# Mutating a minibinder against an ABM domain-containing protein

The target is an ABM domain-containing protein from Alphaproteobacteria.

Target sequence: MQARLFMMTLGPGMRDVATAIANEAYQTSKGMPGFVSATYMIFDEAGGEYGSLTVWKTEADANAAAEKLTPWVMQKIGDKFKSPPVIRLAEIHEPA

Starting binder: NKEVEEHAEAYVEFLKRALNKLREAKAEGEKLDEWIEAYFDAHKQFELGMVRLLEKSGLSEEEKEEELKKMREDFEEFKKEIEKIKQ

Predicted starting complex, target first:
Amino acid sequence: MQARLFMMTLGPGMRDVATAIANEAYQTSKGMPGFVSATYMIFDEAGGEYGSLTVWKTEADANAAAEKLTPWVMQKIGDKFKSPPVIRLAEIHEPA
Amino acid sequence: NKEVEEHAEAYVEFLKRALNKLREAKAEGEKLDEWIEAYFDAHKQFELGMVRLLEKSGLSEEEKEEELKKMREDFEEFKKEIEKIKQ
């Protein structure tokens, strides 16, 4: 399985914007092939740092998700980023 | 066809917004390297997304080649503008 990590910084006062983006991202992601799960995280509300960890069955599924979601998030709120966003793909190790 | 046009418009707007952000970051004394890297990564996803949309579009091979050529030309211009901002 593959993970997609996305992190953004929006500055203070942006929680409602961040959660609305997460809700839309979830609706898109859950309809895509190979979707397993999504976790949306609030790292620092005062500084406006938010992220998501989504899990996909295969690397190809995770790549397809990135190809759809990255243009979308840049179009939706790219102007609001206070620092460069982080987007990482990673293989998941399941512990024995 | 409509999804291709919307994606192409979104890409042009993305490049404009990215240049504006880089100009702001430069004016504020921020390092540009991480911003540039993030925008180059986003460009790759826009291009791959366009390839997928074109494959499903029903457009001719000539029309598909023209859309990708436009996107790549816009990216080359984007890179030139970045160099001006760095000066």
């Amino acid at each position: 399985m593959q993970a997609r990590l996305f992190m953004m910084t929006l500055g203070p006062g942006m929680r409602d914007v961040a959660t609305a983006i997460a809700n839309e991202a979830y609706q898109t992601s859950k309809g895509m092939p190979g979707f397993v799960s999504a976790t949306y995280m609030i790292f620092d509300e005062a500084g406006g740092e938010y992220g998501s960890l989504t899990v996909w069955k295969t690397e190809a599924d995770a790549n397809a998700a990135a190809e759809k979601l990255t243009p979308w998030v840049m179009q939706k709120i790219g102007d609001k980023f206070k620092s460069p966003p982080v987007i990482r793909l990673a293989e998941i190790h399941e512990p024995a | 066809n409509k999804e291709v046009e919307e994606h192409a418009e979104a890409y042009v707007e993305f490049l404009k917004r990215a240049l504006n952000k880089l100009r702001e970051a430069k004016a504020e004394g921020e390092k540009l390297d991480e911003w540039i890297e993030a925008y180059f990564d986003a460009h790759k996803q826009f291009e791959l997304g366009m390839v997928r949309l074109l494959e499903k579009s029903g457009l001719s091979e000539e029309e598909k080649e023209e859309e990708l050529k436009k996107m790549r030309e816009d990216f080359e211009e984007f890179k030139k503008e970045i160099e001006k901002i760095k000066q």

None of these binders has been made or assayed, so every structure and outcome is a computed prediction.

## The binder's second helix and the target's Glu67

What does mutating the binder's glutamine 45 to asparagine do?

Prediction: The variant is expected to bind more tightly and becomes the template, the design that further mutations build on. On helix 2, Asn45 keeps the hydrogen bond to the target's Glu67 backbone and the contacts with Ala66 and Thr70, but leans on Glu67 instead of Pro71. The shorter amide may fit this stretch of target helix more snugly. The binder's Tyr39 also replaces Ala42 against the target's Met74.

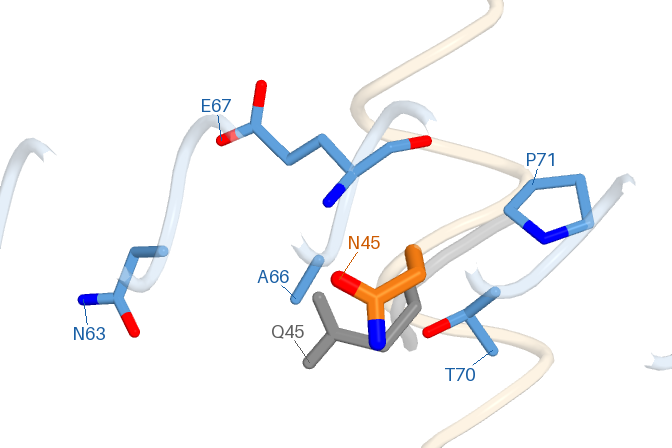
Glutamine 45 (gray) to asparagine (orange), with target residues including Ala66, Glu67 and Thr70 in blue. The close-ups each come from a single predicted structure, whose polar contacts are dashed; a bond that most other predictions lack is treated as absent in the text.

How does the binder fare with arginine 17 to histidine, phenylalanine 46 to tyrosine and leucine 48 to isoleucine?

Prediction: It comes out far behind the template. Arg17, on helix 1, normally bonds to the target's Gln75 backbone and touches Asp79, while Phe46 and Leu48 cover the target's Pro71 and Glu67. The variant cannot be placed reliably, so contacts cannot single out a cause.

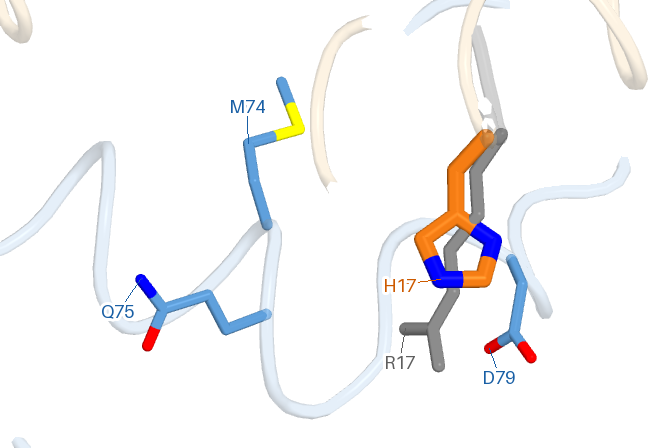
Arginine 17 to histidine, beside the target's Met74, Gln75 and Asp79.

## Along the target helix that carries Met74

What follows from changing the binder's tyrosine 39 to lysine?

Prediction: A large predicted loss. The tyrosine on helix 2 rests against the target's Met74, whereas lysine only grazes Gly78. A flexible, charged chain is probably a poor replacement for a ring beside nonpolar methionine.

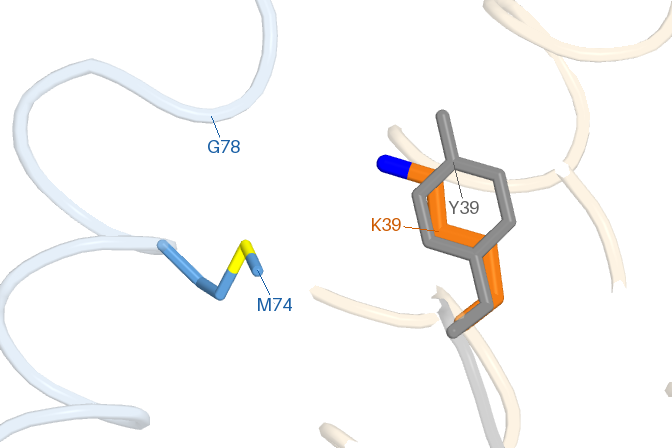
Tyrosine 39 to lysine, with the target's Met74 and Gly78.

And tyrosine 39 to histidine?

Prediction: This variant is predicted to bind more weakly than the template. His39 hardly reaches the target's Met74, although the binder's Lys21 gains contact and a backbone hydrogen bond with the target's Asp79. A smaller, more polar ring may preserve only part of tyrosine's contribution.

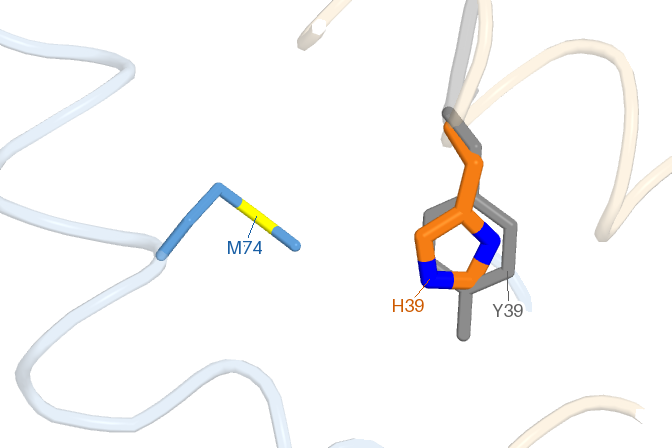
Tyrosine 39 to histidine, next to the target's Met74.

What if the binder takes phenylalanine 14 to tyrosine and leucine 48 to phenylalanine?

Prediction: Modelled binding is much weaker. Position 14, on helix 1, still meets the target's Met74, and position 48 still meets Glu67. Both side chains grow, but the contacts do not explain the loss.

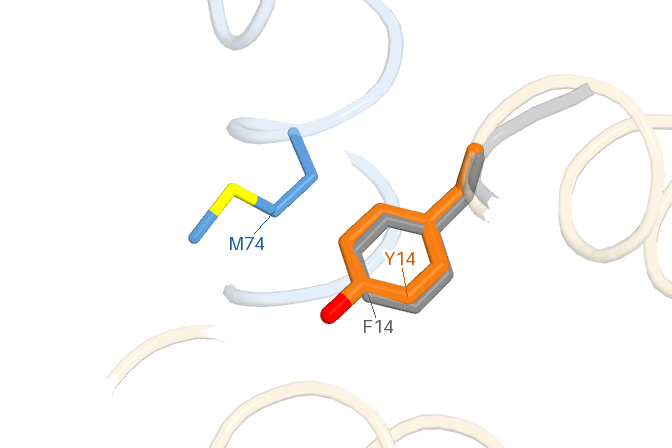
Phenylalanine 14 to tyrosine, near the target's Met74.

How does the binder respond to asparagine 45 to valine?

Prediction: It falls far behind, with no dependable bound structure. Asn45 lies against the target's Ala66, Glu67 and Thr70 and bonds to the Glu67 backbone. Valine's branched, nonpolar side chain cannot form hydrogen bonds, which suggests that the amide matters here.

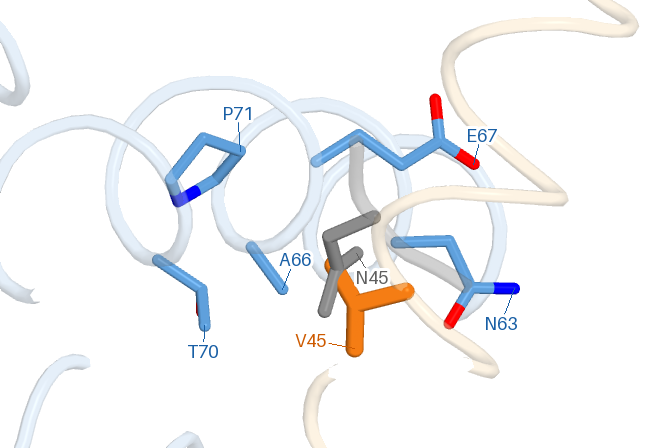
Asparagine 45 to valine, among the target's Ala66, Glu67 and Thr70.

## The target's Asp79, the adjoining loop and the helix face

What comes of pairing alanine 10 to asparagine with arginine 17 to methionine on the binder's first helix?

Prediction: The pair comes out ahead, and both mutations enter the template. Asn10 settles against the target's Gln75, which alanine scarcely reaches. Met17 gives up arginine's bond to the Gln75 backbone and lies over the target's Gly78 and Asp79. Elsewhere, the binder's Lys21 adds contact and a backbone bond with Asp79, and Ala42 replaces Tyr39 against Met74. Closer packing may outweigh the lost bond, though neither mutation can be credited alone.

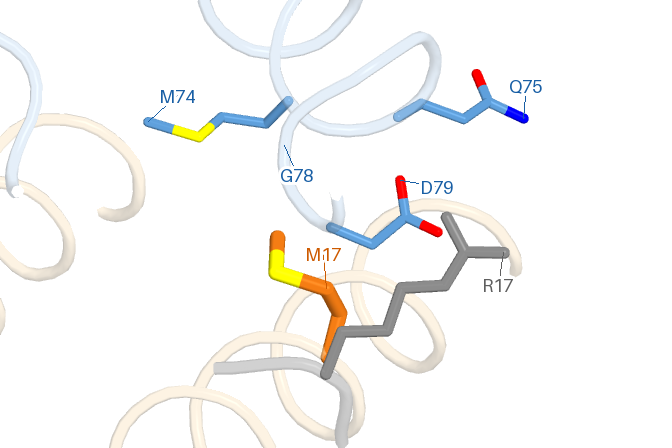
Arginine 17 to methionine, with the target's Gln75, Gly78 and Asp79.

What happens with glutamate 34 to methionine, alanine 38 to lysine and phenylalanine 46 to asparagine, all on the binder's second helix?

Prediction: Much weaker binding is expected. The original residues meet the target's Pro84, Pro85 and Pro71, respectively. Charged or polar groups may suit these nonpolar rings poorly, but the variant has no trustworthy placement from which to judge.

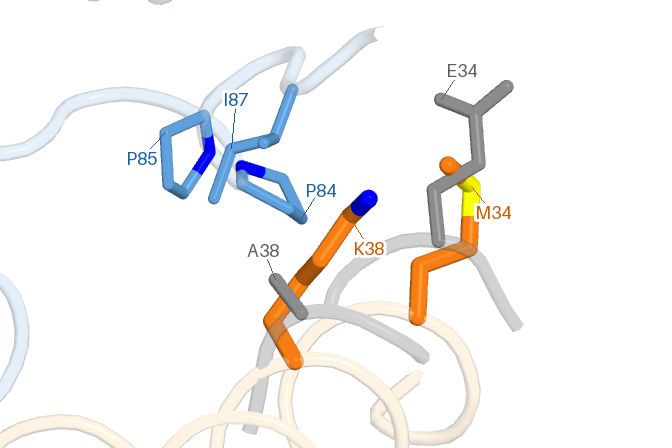
Alanine 38 to lysine and glutamate 34 to methionine, by the target's Pro84, Pro85 and Ile87.

What is the effect of the binder's glutamate 13 to asparagine?

Prediction: Computed binding is essentially unchanged, and the template keeps glutamate. Neither side chain at this helix 1 position touches the target consistently, which probably explains why removing the charge matters little.

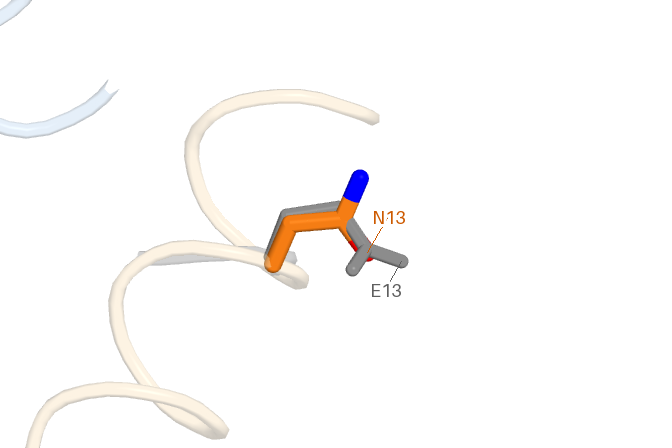
Glutamate 13 to asparagine, with no target residue near enough to show.

Where do lysine 21 to histidine and leucine 48 to isoleucine leave the binder?

Prediction: Far behind, and without a reliable position on the target. Lys21 reaches from helix 1 to bond with the backbone of the target's Asp79 and Phe81, and histidine may be too short for that. Isoleucine could also disturb the contact with the target's Glu67, so the cause is uncertain.

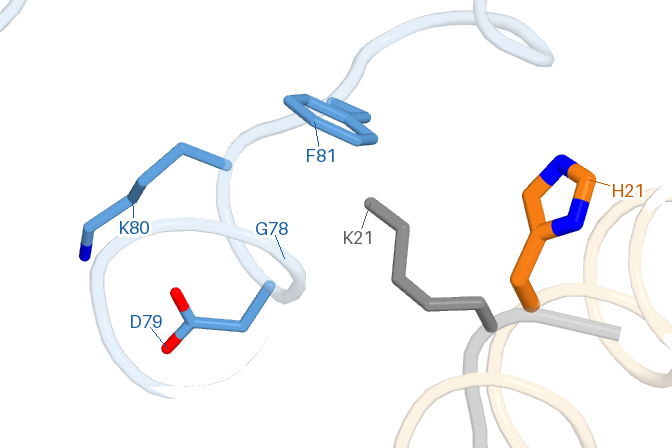
Lysine 21 to histidine, facing the target's Asp79 and Phe81.

How does a binder with asparagine 45 to glycine and phenylalanine 46 to isoleucine compare?

Prediction: It is predicted to bind far more weakly. Gly45 loses the hydrogen bond and merely brushes the target's Glu67, while Ile46 still touches Pro71. The binder's Met17 takes over from Ala42 at the target's Met74. Losing the amide is a plausible cause, given the valine result, though losing the ring may contribute.

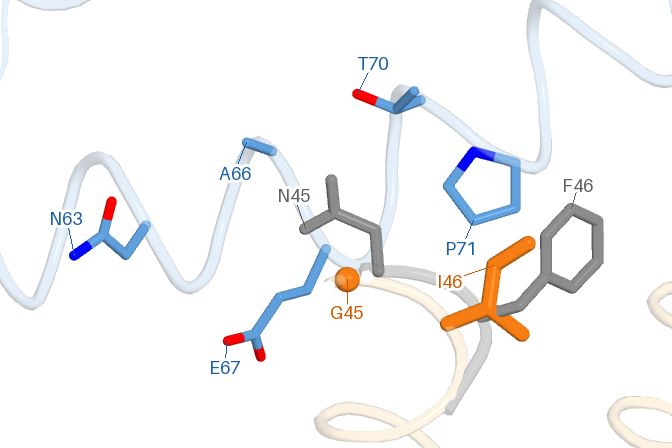
Asparagine 45 to glycine and phenylalanine 46 to isoleucine, along the target's Glu67, Thr70 and Pro71.

What about lysine 21 to glutamate, alanine 42 to leucine and leucine 48 to methionine in the binder?

Prediction: The predicted loss is large. Glu21 loses both backbone bonds and sets a negative charge against the target's acidic Asp79, a likely source of repulsion. Leu42 touches the target's Thr70 as well as Met74, Met48 stays on Glu67, and the binder's Asn10 bonds to the target's Pro71 backbone, all without rescuing the variant.

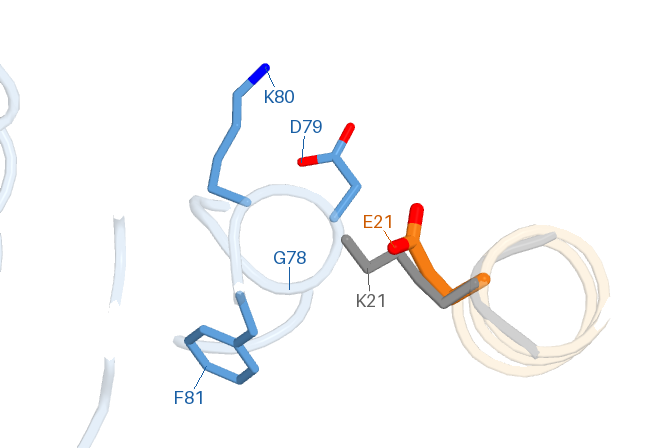
Lysine 21 to glutamate, near the target's Asp79, Lys80 and Phe81.

What results from the binder mutations phenylalanine 14 to aspartate, leucine 48 to arginine and arginine 52 to serine?

Prediction: The variant comes out behind. Asp14 nearly loses touch with the target's Met74. On helix 2, Arg48 maintains contact with the target's Glu67, while Ser52 offers it a hydrogen bond in place of a salt bridge. Either the lost nonpolar cover or the lost charge pair could be responsible.

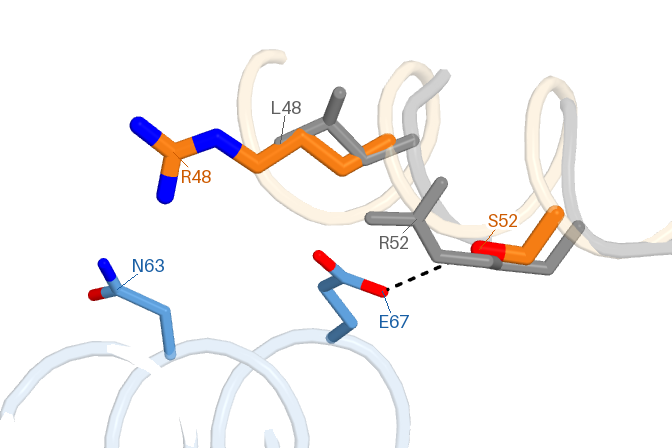
Leucine 48 to arginine and arginine 52 to serine, with the target's Asn63 and Glu67.

How do lysine 21 to arginine and alanine 42 to glycine affect the binder?

Prediction: Expected binding weakens sharply. Arg21 keeps the bond to the target's Phe81 backbone and touches Asp79 without bonding to its backbone. Gly42 leaves the target's Met74 and only skims Thr70. Glycine also tends to destabilize helices, so either mutation may be costly.

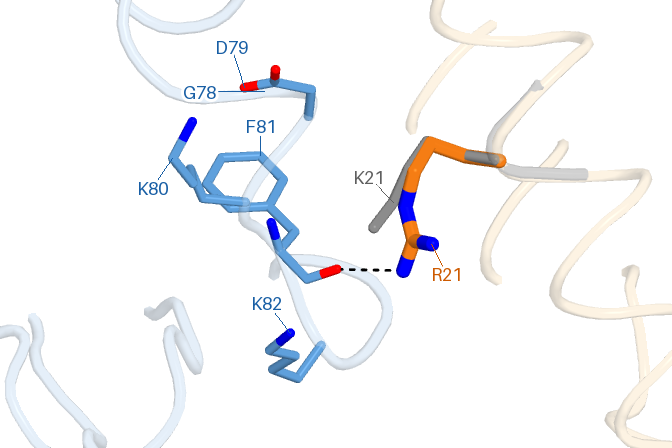
Lysine 21 to arginine, beside the target's Asp79, Phe81 and Lys82.

## The target's nonpolar patch and its borders

What does the binder's alanine 38 to phenylalanine do?

Prediction: The variant comes out about level and is not carried forward. Alanine touches only the target's Pro85, whereas the ring also reaches Met74, Phe81 and Ile87. The binder's Tyr39 and Phe46 gain contact with Met74 as Ala42 loses it, and Lys21 lets go of the target's Asp79. These changes may cancel.

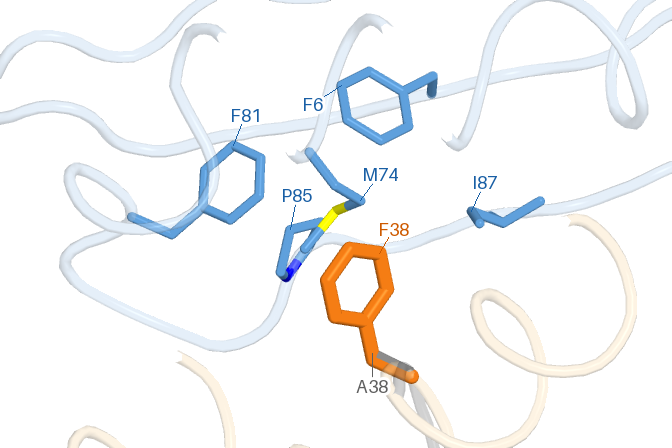
Alanine 38 to phenylalanine, amid the target's Met74, Phe81, Pro85 and Ile87.

And the binder's phenylalanine 46 to tyrosine, by itself?

Prediction: Modelled binding stays about the same, and the template retains phenylalanine. Tyrosine still rests on the target's Pro71 and adds a hydrogen bond to its backbone. That bond may only repay the cost of taking the hydroxyl out of water.

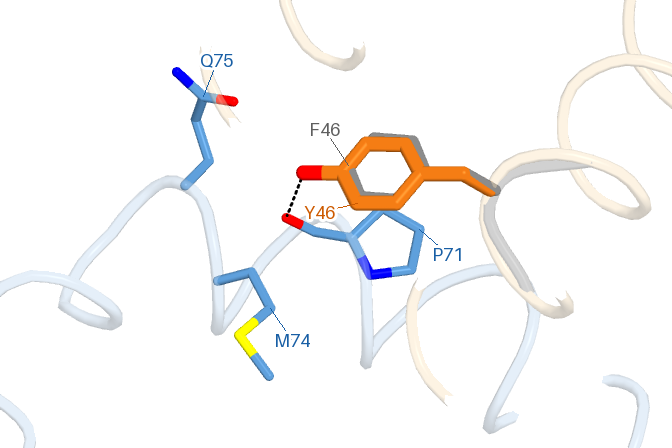
Phenylalanine 46 to tyrosine, with the target's Pro71, Met74 and Gln75.

What if the binder combines glutamate 34 to lysine, alanine 38 to phenylalanine and glycine 49 to asparagine?

Prediction: This variant is predicted to bind more tightly and becomes the template. Lys34 stays on the target's Pro84, and Phe38 again spans Met74, Phe81, Pro85 and Ile87, with the same shifts at Met74 and Asp79 as before. On helix 2, Asn49 meets the target's Glu67 and Pro71 where glycine makes almost no contact, and Asn45 gains a hydrogen bond to the target's Thr70. Since Phe38 alone is neutral, the gain seems to need at least one of the other mutations, perhaps working with the ring.

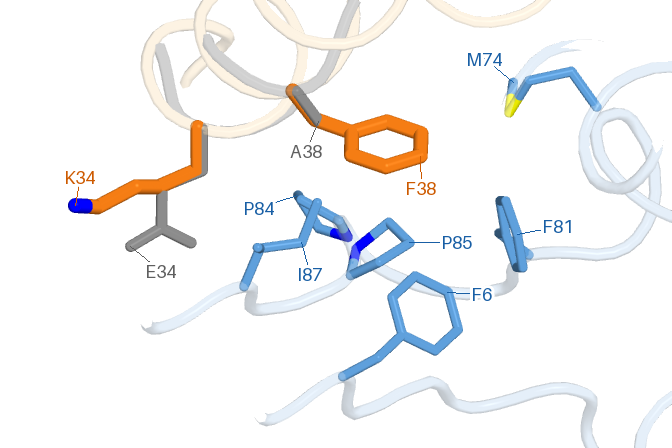
Alanine 38 to phenylalanine and glutamate 34 to lysine, by the target's Met74, Phe81, Pro84 and Pro85.

How does the binder fare with asparagine 10 to glutamine and tryptophan 35 to tyrosine?

Prediction: It drops far behind. Trp35, on helix 2, spans the target loop from Phe81 to Pro84, but tyrosine covers only Ser83 and Pro84. The binder's Tyr39 and Asn49 also lose the target's Met74 and Pro71, respectively. New hydrogen bonds from Gln10 to the target's Gln75 and from Lys21 to its Asp79 backbone do not compensate, which suggests that tryptophan's broad ring matters.

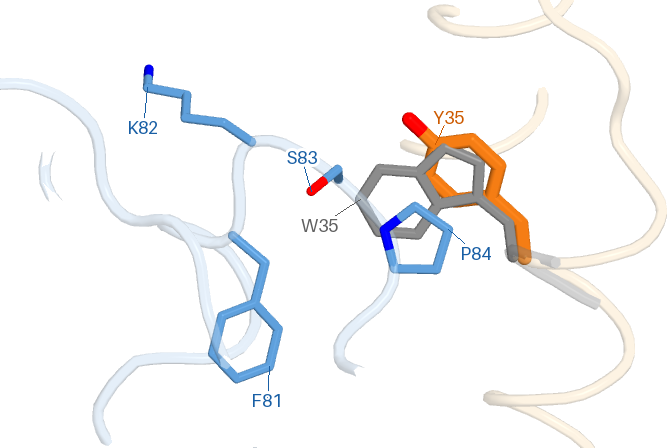
Tryptophan 35 to tyrosine, along the target's Phe81, Lys82, Ser83 and Pro84.

What comes of methionine 17 to leucine, asparagine 45 to valine and asparagine 49 to glycine in the binder?

Prediction: A large predicted loss. Leu17 preserves the contacts with the target's Gly78 and Asp79, but Val45 loses the target's Ala66 and the bond to Thr70, and Gly49 makes no lasting contact. The binder's Tyr39 and Phe46 leave the target's Met74, although Arg52 regains its salt bridge with Glu67. Removing the amides is the likeliest cause, consistent with valine's earlier effect alone.

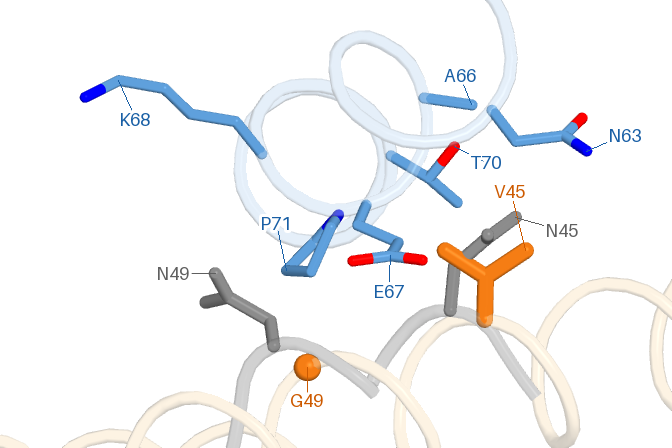
Asparagine 45 to valine and asparagine 49 to glycine, with the target's Ala66, Glu67, Thr70 and Pro71.

## The whole interface

The best design carries Asn10, Met17, Lys34, Phe38, Asn45 and Asn49, and is predicted to bind far more tightly than the starting binder, with a confidently modelled interface.

Final binder: NKEVEEHAENYVEFLKMALNKLREAKAEGEKLDKWIEFYFDAHKNFELNMVRLLEKSGLSEEEKEEELKKMREDFEEFKKEIEKIKQ

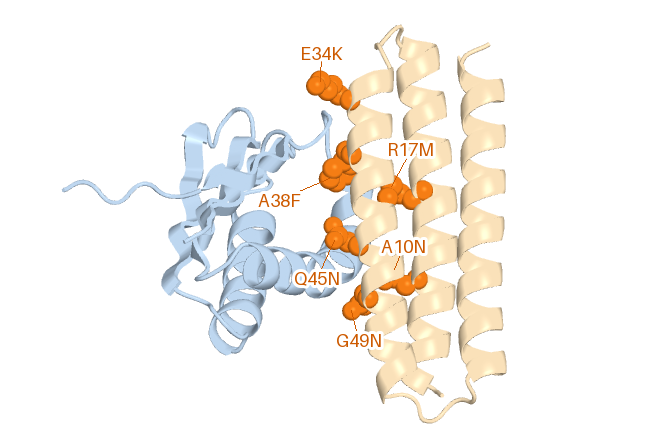
The final complex, with the target pale blue, the binder pale orange and side chains that differ from the start as orange spheres.

The predictions favor a binder with short amides facing the target helix around Glu67 and Thr70. Asparagine at position 45 has the clearest support, coming out ahead of both glutamine and valine. Asn49 fits the pattern, although it, like Asn10, Met17, Lys34 and Phe38, figures in a gain only alongside other mutations.

They also favor aromatic cover for the target's nonpolar surface. The binder's Phe14, Phe38, Tyr39 and Phe46 surround the target's Met74, and position 46 also accepts tyrosine. At the target loop from Phe81 to Pro84, the preferred binder residues are a broad tryptophan at 35 and a lysine at 21 that reaches the backbone.

The clearest choices to avoid in the binder are valine at 45 and lysine or histidine at 39. Combined mutations also argue, less directly, against glycine at 42 or 45, a smaller ring at 35 and replacing Phe14, Lys21 or Leu48. An added contact or hydrogen bond does not by itself ensure a predicted gain.